User: The target is a bacterial MaoC-like domain-containing protein.

Target sequence: MTVLTAPAELRATRQFDQETINRYADLVGDHNPIHVDEEFARSTPFGGTIAHGMLVLSLASNMLEKQFGDRWRASGKLKVRFKAPTKSGATVTAQASLKEGEQPADNKIATYRVECRNEQREVVIVGTAQVTL

Starting minibinder sequence: MSKEEKLYLSFVLDLSKVEYKVRRKNGKYIIEVEDYKHKLFDDDRIVIVKIDKIILYDNLEFELEITFKERIDE

The predicted pose of the binder on its target:
Amino acid sequence: MTVLTAPAELRATRQFDQETINRYADLVGDHNPIHVDEEFARSTPFGGTIAHGMLVLSLASNMLEKQFGDRWRASGKLKVRFKAPTKSGATVTAQASLKEGEQPADNKIATYRVECRNEQREVVIVGTAQVTL
Amino acid sequence: MSKEEKLYLSFVLDLSKVEYKVRRKNGKYIIEVEDYKHKLFDDDRIVIVKIDKIILYDNLEFELEITFKERIDE
Repeated sequence: MTVLTAPAELRATRQFDQETINRYADLVGDHNPIHVDEEFARSTPFGGTIAHGMLVLSLASNMLEKQFGDRWRASGKLKVRFKAPTKSGATVTAQASLKEGEQPADNKIATYRVECRNEQREVVIVGTAQVTL
Repeated sequence: MSKEEKLYLSFVLDLSKVEYKVRRKNGKYIIEVEDYKHKLFDDDRIVIVKIDKIILYDNLEFELEITFKERIDE
């Protein structure tokens, strides 16, 4: 029997340029002008187009998926708070740190503290992720 | 909900085509949607997730709880 281990740290980085935002808008059907209409978005408090919150969250989810594969797909849980928008063109780094403490032996659950930060080190997403190993 | 609050909700989720109820409780809006599923990117594919909880706080922070509901054997 192979026992899966949980790394202490996970990290992923992606730039959310307008081309990526537009592609996501098409894939999910969310063409709110705050994401795709530069002229409209300039007049909002955001001052320009912004990435979909769920697109930015996908960076963290994909990071966990790459590490845990089917375990993430079968058991993954995210509890997150969106702290700030991500401007078009911004680079975001997702980082997960394993919560300290012993895991139950009979149902191993790994819990990560998750943060996504832009290149100005502002937190855009914070929360926790859980996966059953 | 104010115009600004709706704007901050909309940058995370597009609820324009979804029936939902809004309840006000203890400095937050609880947005209730029955059986709400959403798409995420996952290595060049779309993954469907269940959104279990949607909260907008008075400081305009938006909270979600998401599960990959259960393992599906296909």

All complexes here are modeled, and the binding outcomes are predictions drawn from them rather than measurements. What does the binder replacement Y57->G do?

Reply: It is expected to reduce affinity. Binder Y57, on strand 4, lies against target R81 and hydrogen-bonds to it, whereas glycine has no side chain to offer. Binder E63 also loses its salt bridge to that arginine, suggesting that the ring helps hold it in place. The start remains the running best.

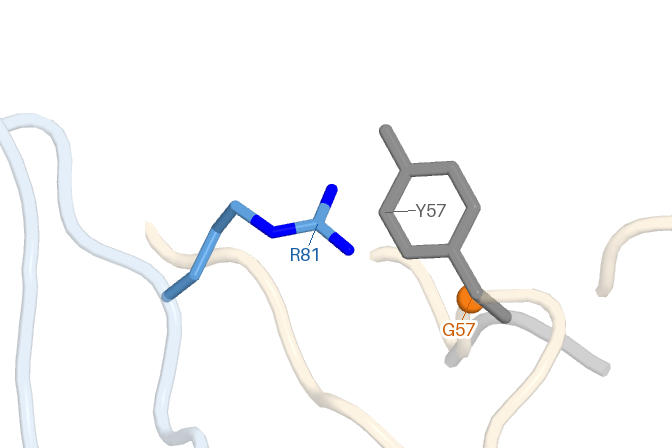
Y57->G beside target R81, with the old side chain gray, the new one orange and target residues blue. Here and below, any dashes link polar atoms that lie close in one sampled model; only those that persist from model to model count as bonds in the text.

User: What about D14->S + F41->L + R45->K?

Reply: Computed binding hardly moves, so the step is not kept. Serine still touches target D30, without aspartate's like charge. Leucine retains target Y24 and L55 but loses L27. Lysine gives up both a salt bridge to target E65 and an unfavorable approach to target R73. Gains and losses may cancel.

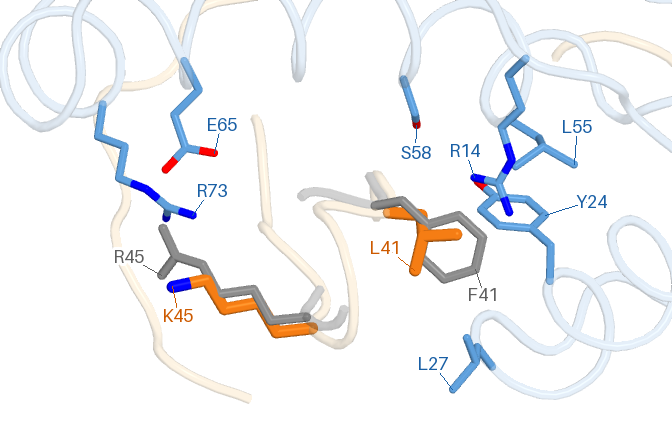
F41->L and R45->K near target Y24, L27, L55, E65 and R73.

User: How does F68->I fare?

Reply: It is predicted to be tolerated, with no gain, and F68 stays. Both residues sit on binder strand 5 against target W72, R73 and G76, and both form a backbone hydrogen bond with that glycine. An aromatic ring seems unnecessary here.

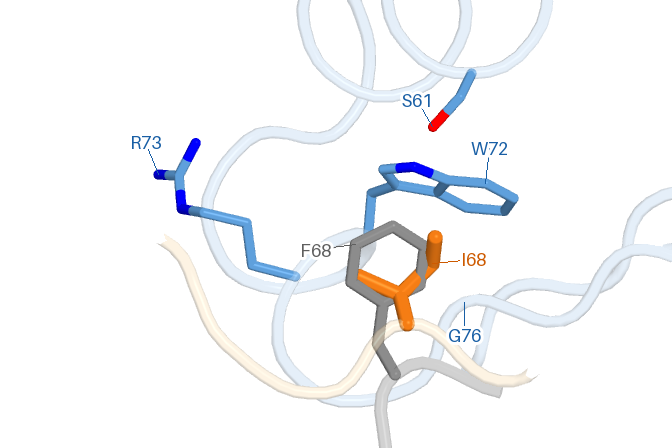
F68->I with target S61, W72, R73 and G76.

User: And F62->V?

Reply: This replacement is expected to enhance affinity greatly, and it becomes the running best. Valine keeps strand 5's backbone hydrogen bond to target F82 while shedding the ring's packing against it. Elsewhere, binder S10 and F41 gain hydrogen bonds to target N32 and N62, respectively, and binder D43 forms a salt bridge with target R14. The smaller side chain may let the whole binder settle more comfortably.

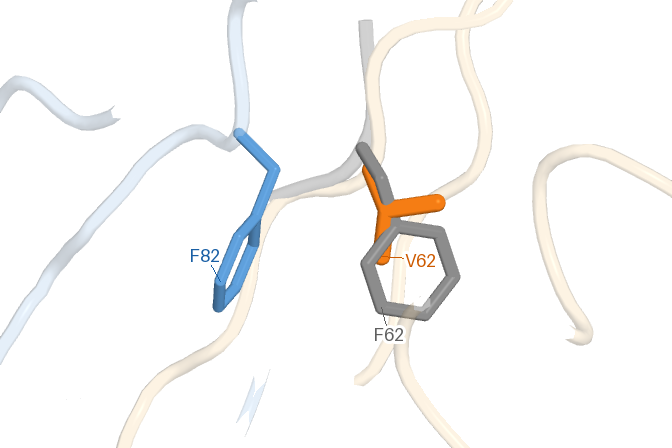
F62->V beside target F82.

User: What happens with H38->L?

Reply: Predicted affinity stays about level, so H38 is retained. Either side chain reaches from binder strand 3 to target M54, and making that contact more hydrophobic brings no evident benefit.

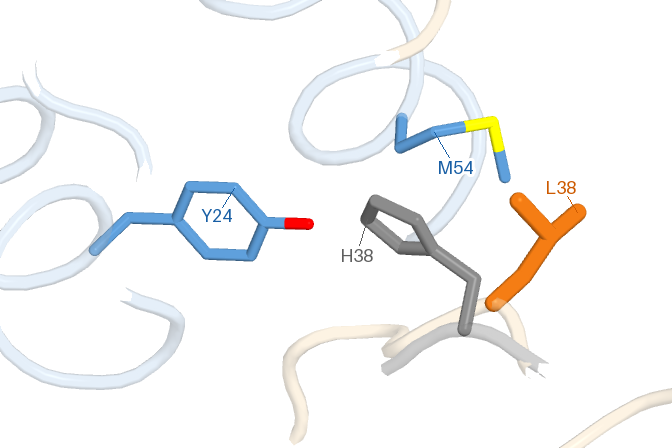
H38->L near target Y24 and M54.

User: How about D14->G + R45->K + V62->I?

Reply: The combination is expected to hurt and is dropped. Glycine only grazes target D30, while lysine loses the salt bridge to target E65 yet stays near the positive R73. Isoleucine preserves the backbone bond to target F82, though it adds bulk. Binder D43 also loses its salt bridges to target R14 and R23. The blame cannot be assigned to one replacement.

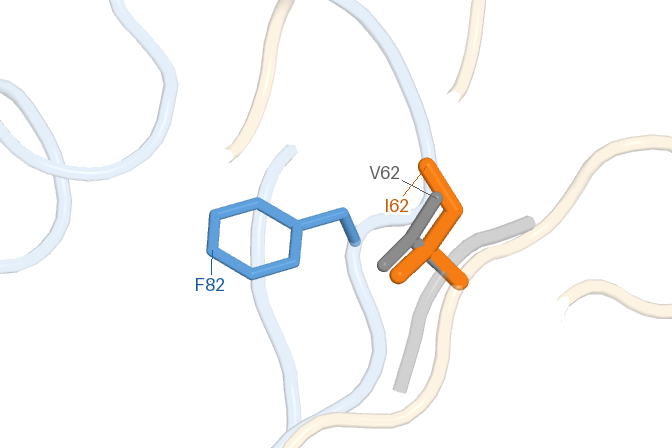
V62->I beside target F82.

User: What does F41->P do?

Reply: Computed binding is essentially unchanged, and F41 stays. Proline often disrupts strands, but here on strand 3 it still rests against target Y24 and L27 and keeps a backbone bond to target N62. Contacts with target R23 and L55 disappear at little apparent cost.

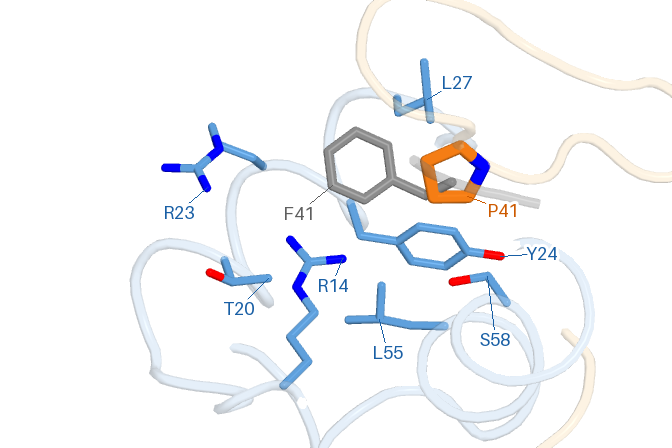
F41->P among target R23, Y24, L27, L55 and S58.

User: And I66->L?

Reply: The prediction is neutral, so I66 remains. The side chain trades target M54 for L57 and L78, while its backbone stays paired with target L78. One hydrophobic contact appears to substitute for another.

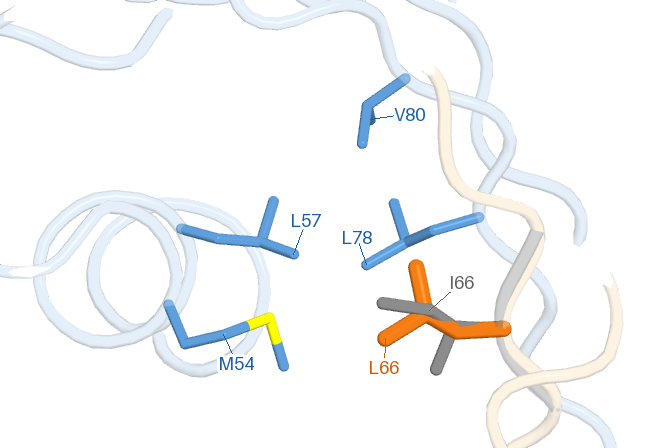
I66->L with target M54, L57, L78 and V80.

User: What comes of D43->S + V62->F + F68->I?

Reply: This step is predicted to be severely damaging and is discarded. Serine loses the loop's salt bridges to target R14 and R23. Phenylalanine again presses against target F82, and binder S10 loses its bond to target N32. Isoleucine keeps target W72 and G76. Undoing the earlier large gain at position 62 is a likely cause, though the lost charge may contribute.

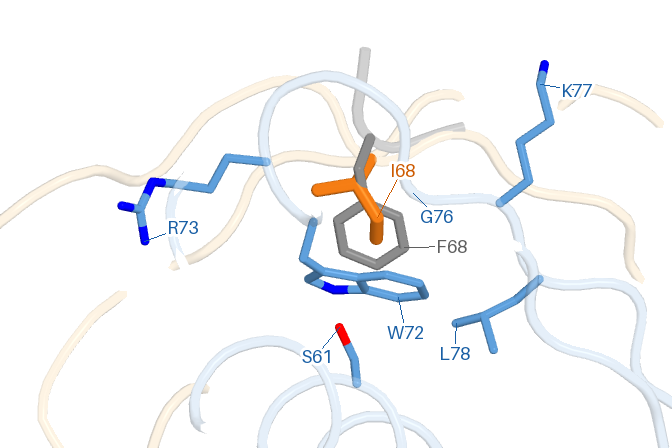
F68->I near target S61, W72, R73, G76 and L78.

User: How does F41->I compare?

Reply: It is expected to neither help nor hurt, and is not adopted. Isoleucine holds target Y24 and L27 and the backbone bond to S58, but lets go of target R23, L55 and N62. As with proline, covering part of this helical surface seems sufficient.

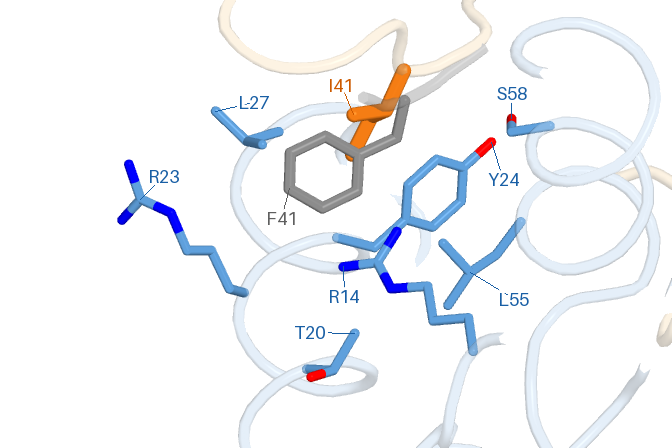
F41->I among target R23, Y24, L27, L55 and S58.

User: What about F11->A + V47->L + F68->I?

Reply: Computed binding goes up, and all three enter the running best. On the binder helix, alanine gives up the ring's contacts with target F46, I50 and P85 but keeps the backbone bond to target G53. Neighboring binder V12 gains backbone bonds to target G53 and M54, so less bulk may let the helix approach more closely.

Meanwhile, L47 on binder strand 4 reaches target R73, where valine only brushed target E65. Binder I68 exchanges target S61 and L78 for R73. That replacement was neutral alone in the starting design, but the individual contributions here are unresolved.

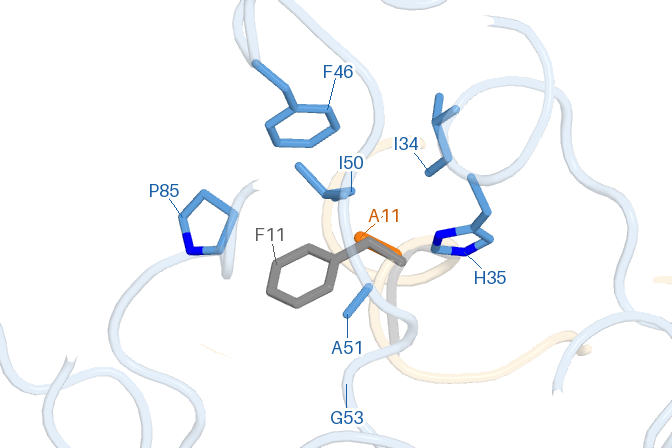
F11->A near target F46, I50, G53 and P85.

User: What is the effect of D14->H + K39->R + E63->K?

Reply: This variant is expected to be a weaker binder and is set aside. Histidine still meets target D30, and arginine keeps the backbone bond to target Y24 while losing L27. Lysine at 63 abolishes the salt bridge with target R81. That charge reversal is a plausible cause, although it is not isolated.

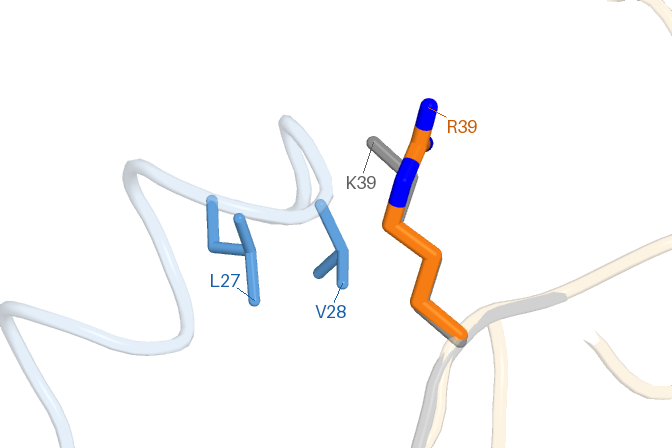
K39->R beside target L27 and V28.

User: And R45->Y?

Reply: It is predicted to be advantageous and joins the running best. By this stage, binder R45 sits near the like-charged target R73 with no compensating salt bridge. Tyrosine instead hydrogen-bonds to target N62 and leans against target E65, and binder D42 also gains a bond to that asparagine. A neutral, polar ring probably relieves repulsion while adding contact.

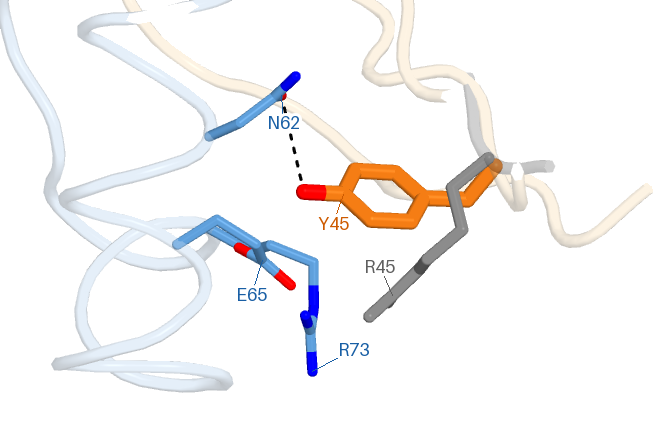
R45->Y with target N62, E65 and R73.

User: How does L40->N + E61->S + I68->S turn out?

Reply: Computed binding goes down sharply, so none is kept. Asparagine gains a hydrogen bond to target S61 but abandons target M54. Serine at 61 loses the salt bridges to target R81 and K83. Serine at 68 keeps its backbone bond and target W72 but no longer covers target R73 and G76. Losing hydrophobic contact and charge pairing together probably explains the drop, in unknown proportions.

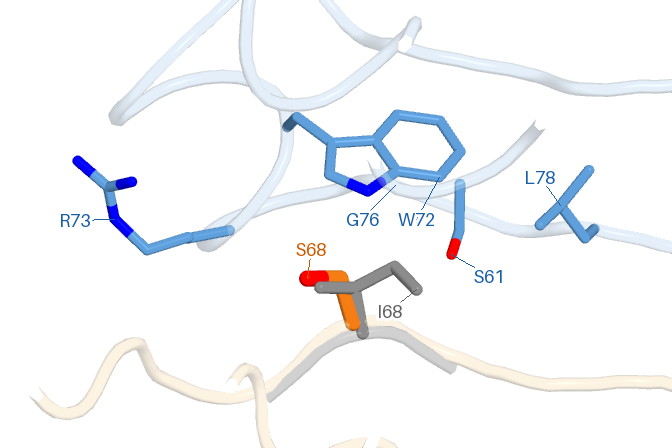
I68->S near target W72, R73 and G76.

User: What does V12->K do?

Reply: It is expected to reduce affinity, and V12 stays. Valine nestles against target G53 and F82, with a backbone bond to target M54. Lysine engages target D30 instead, and the pose shifts, taking binder L7 off target I34 and P45. A long, charged side chain apparently cannot use valine's snug site.

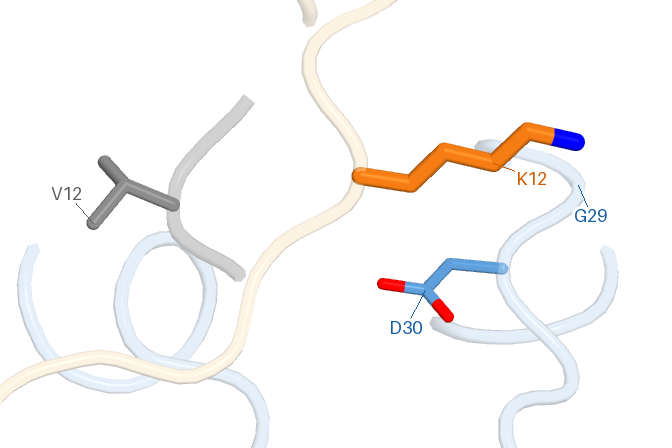
V12->K near target G29 and D30, with the old binder laid onto the new pose.

User: What about L47->M?

Reply: The replacement is predicted to be tolerated without benefit, leaving L47 in place. Both hydrophobic side chains lie along target E65 and R73, which fits their similar outcomes.

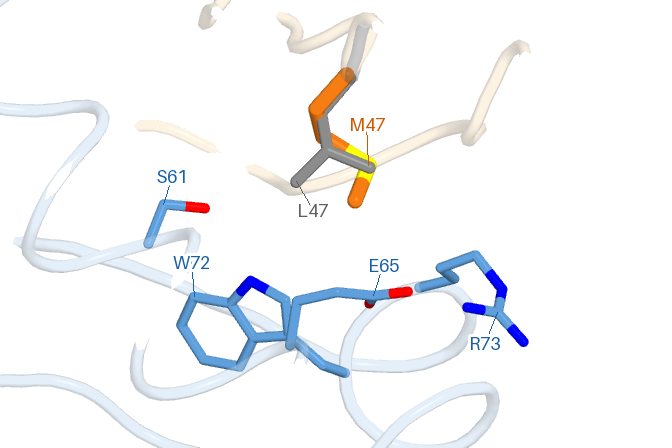
L47->M with target S61, E65, W72 and R73.

User: And E65->K on the binder?

Reply: Little change in affinity is expected, so the glutamate stays. It touches target K79 without a salt bridge in the running best. Lysine keeps that contact and brings a like charge close, and the contacts do not explain why this goes unpenalized.

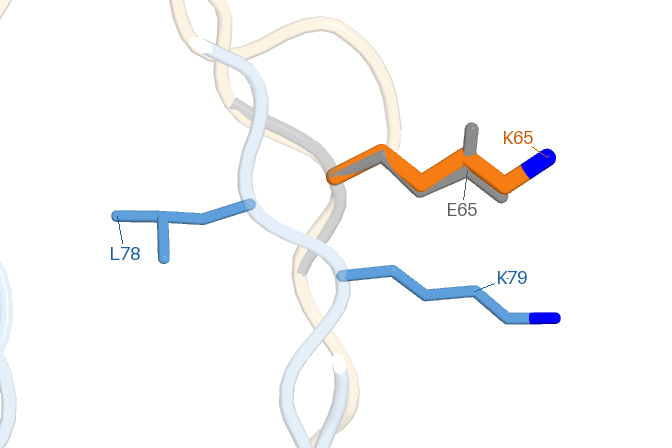
Binder E65->K beside target L78 and K79.

User: How does K69->E fare?

Reply: Computed binding holds steady, and K69 is retained. Either residue only skims target R73, probably too loosely for its charge to matter.

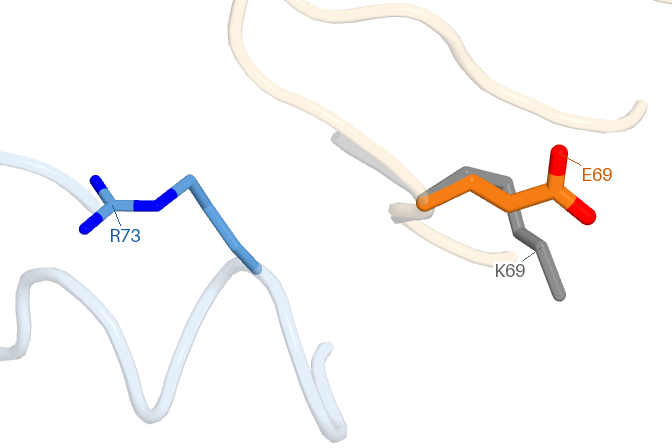
K69->E beside target R73.

User: Which design is best overall, and what does this target want?

Reply: The best carries F11->A + R45->Y + V47->L + F62->V + F68->I. It is expected to be a far stronger binder than the start, and its interface is modeled with confidence.

Its sequence: MSKEEKLYLSAVLDLSKVEYKVRRKNGKYIIEVEDYKHKLFDDDYILIVKIDKIILYDNLEVELEITIKERIDE

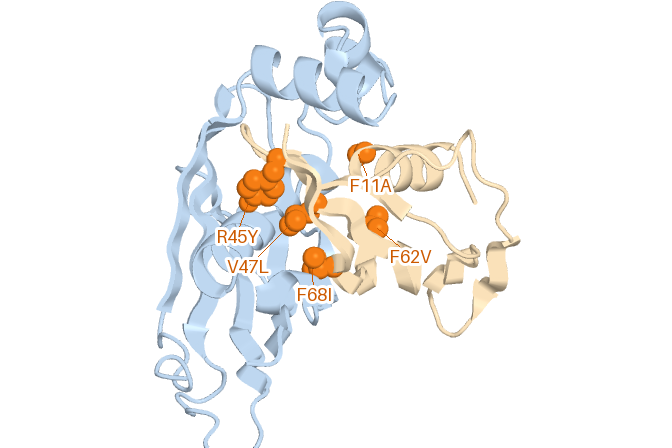
The whole final complex, with the target pale blue, the binder pale orange and side chains that differ from the start as orange spheres.

The predictions favor a binder strand whose positions 62, 64, 66 and 68 pair through the backbone with target F82, V80, L78 and G76. Compact valine at 62 is the clearest preference, while isoleucine or leucine serves at 66, and isoleucine or phenylalanine at 68. On the binder helix, they favor V12 against target G53 and F82, with A11 beside it, although A11 and L47 are supported only as part of a combined step.

They also favor binder Y45 beside target N62 and E65, and binder Y57 against target R81. Combined steps suggest keeping hydrophobic L40 against target M54, acidic E61 and E63 near target R81 and K83, and perhaps D43 near target R14 and R23. Binder positions 41 and 47 accept other nonpolar residues, and 65 and 69 tolerate charge reversal.

The predictions argue against phenylalanine at binder position 62, lysine at 12, glycine at 57, and stripping hydrophobic contacts and salt bridges together.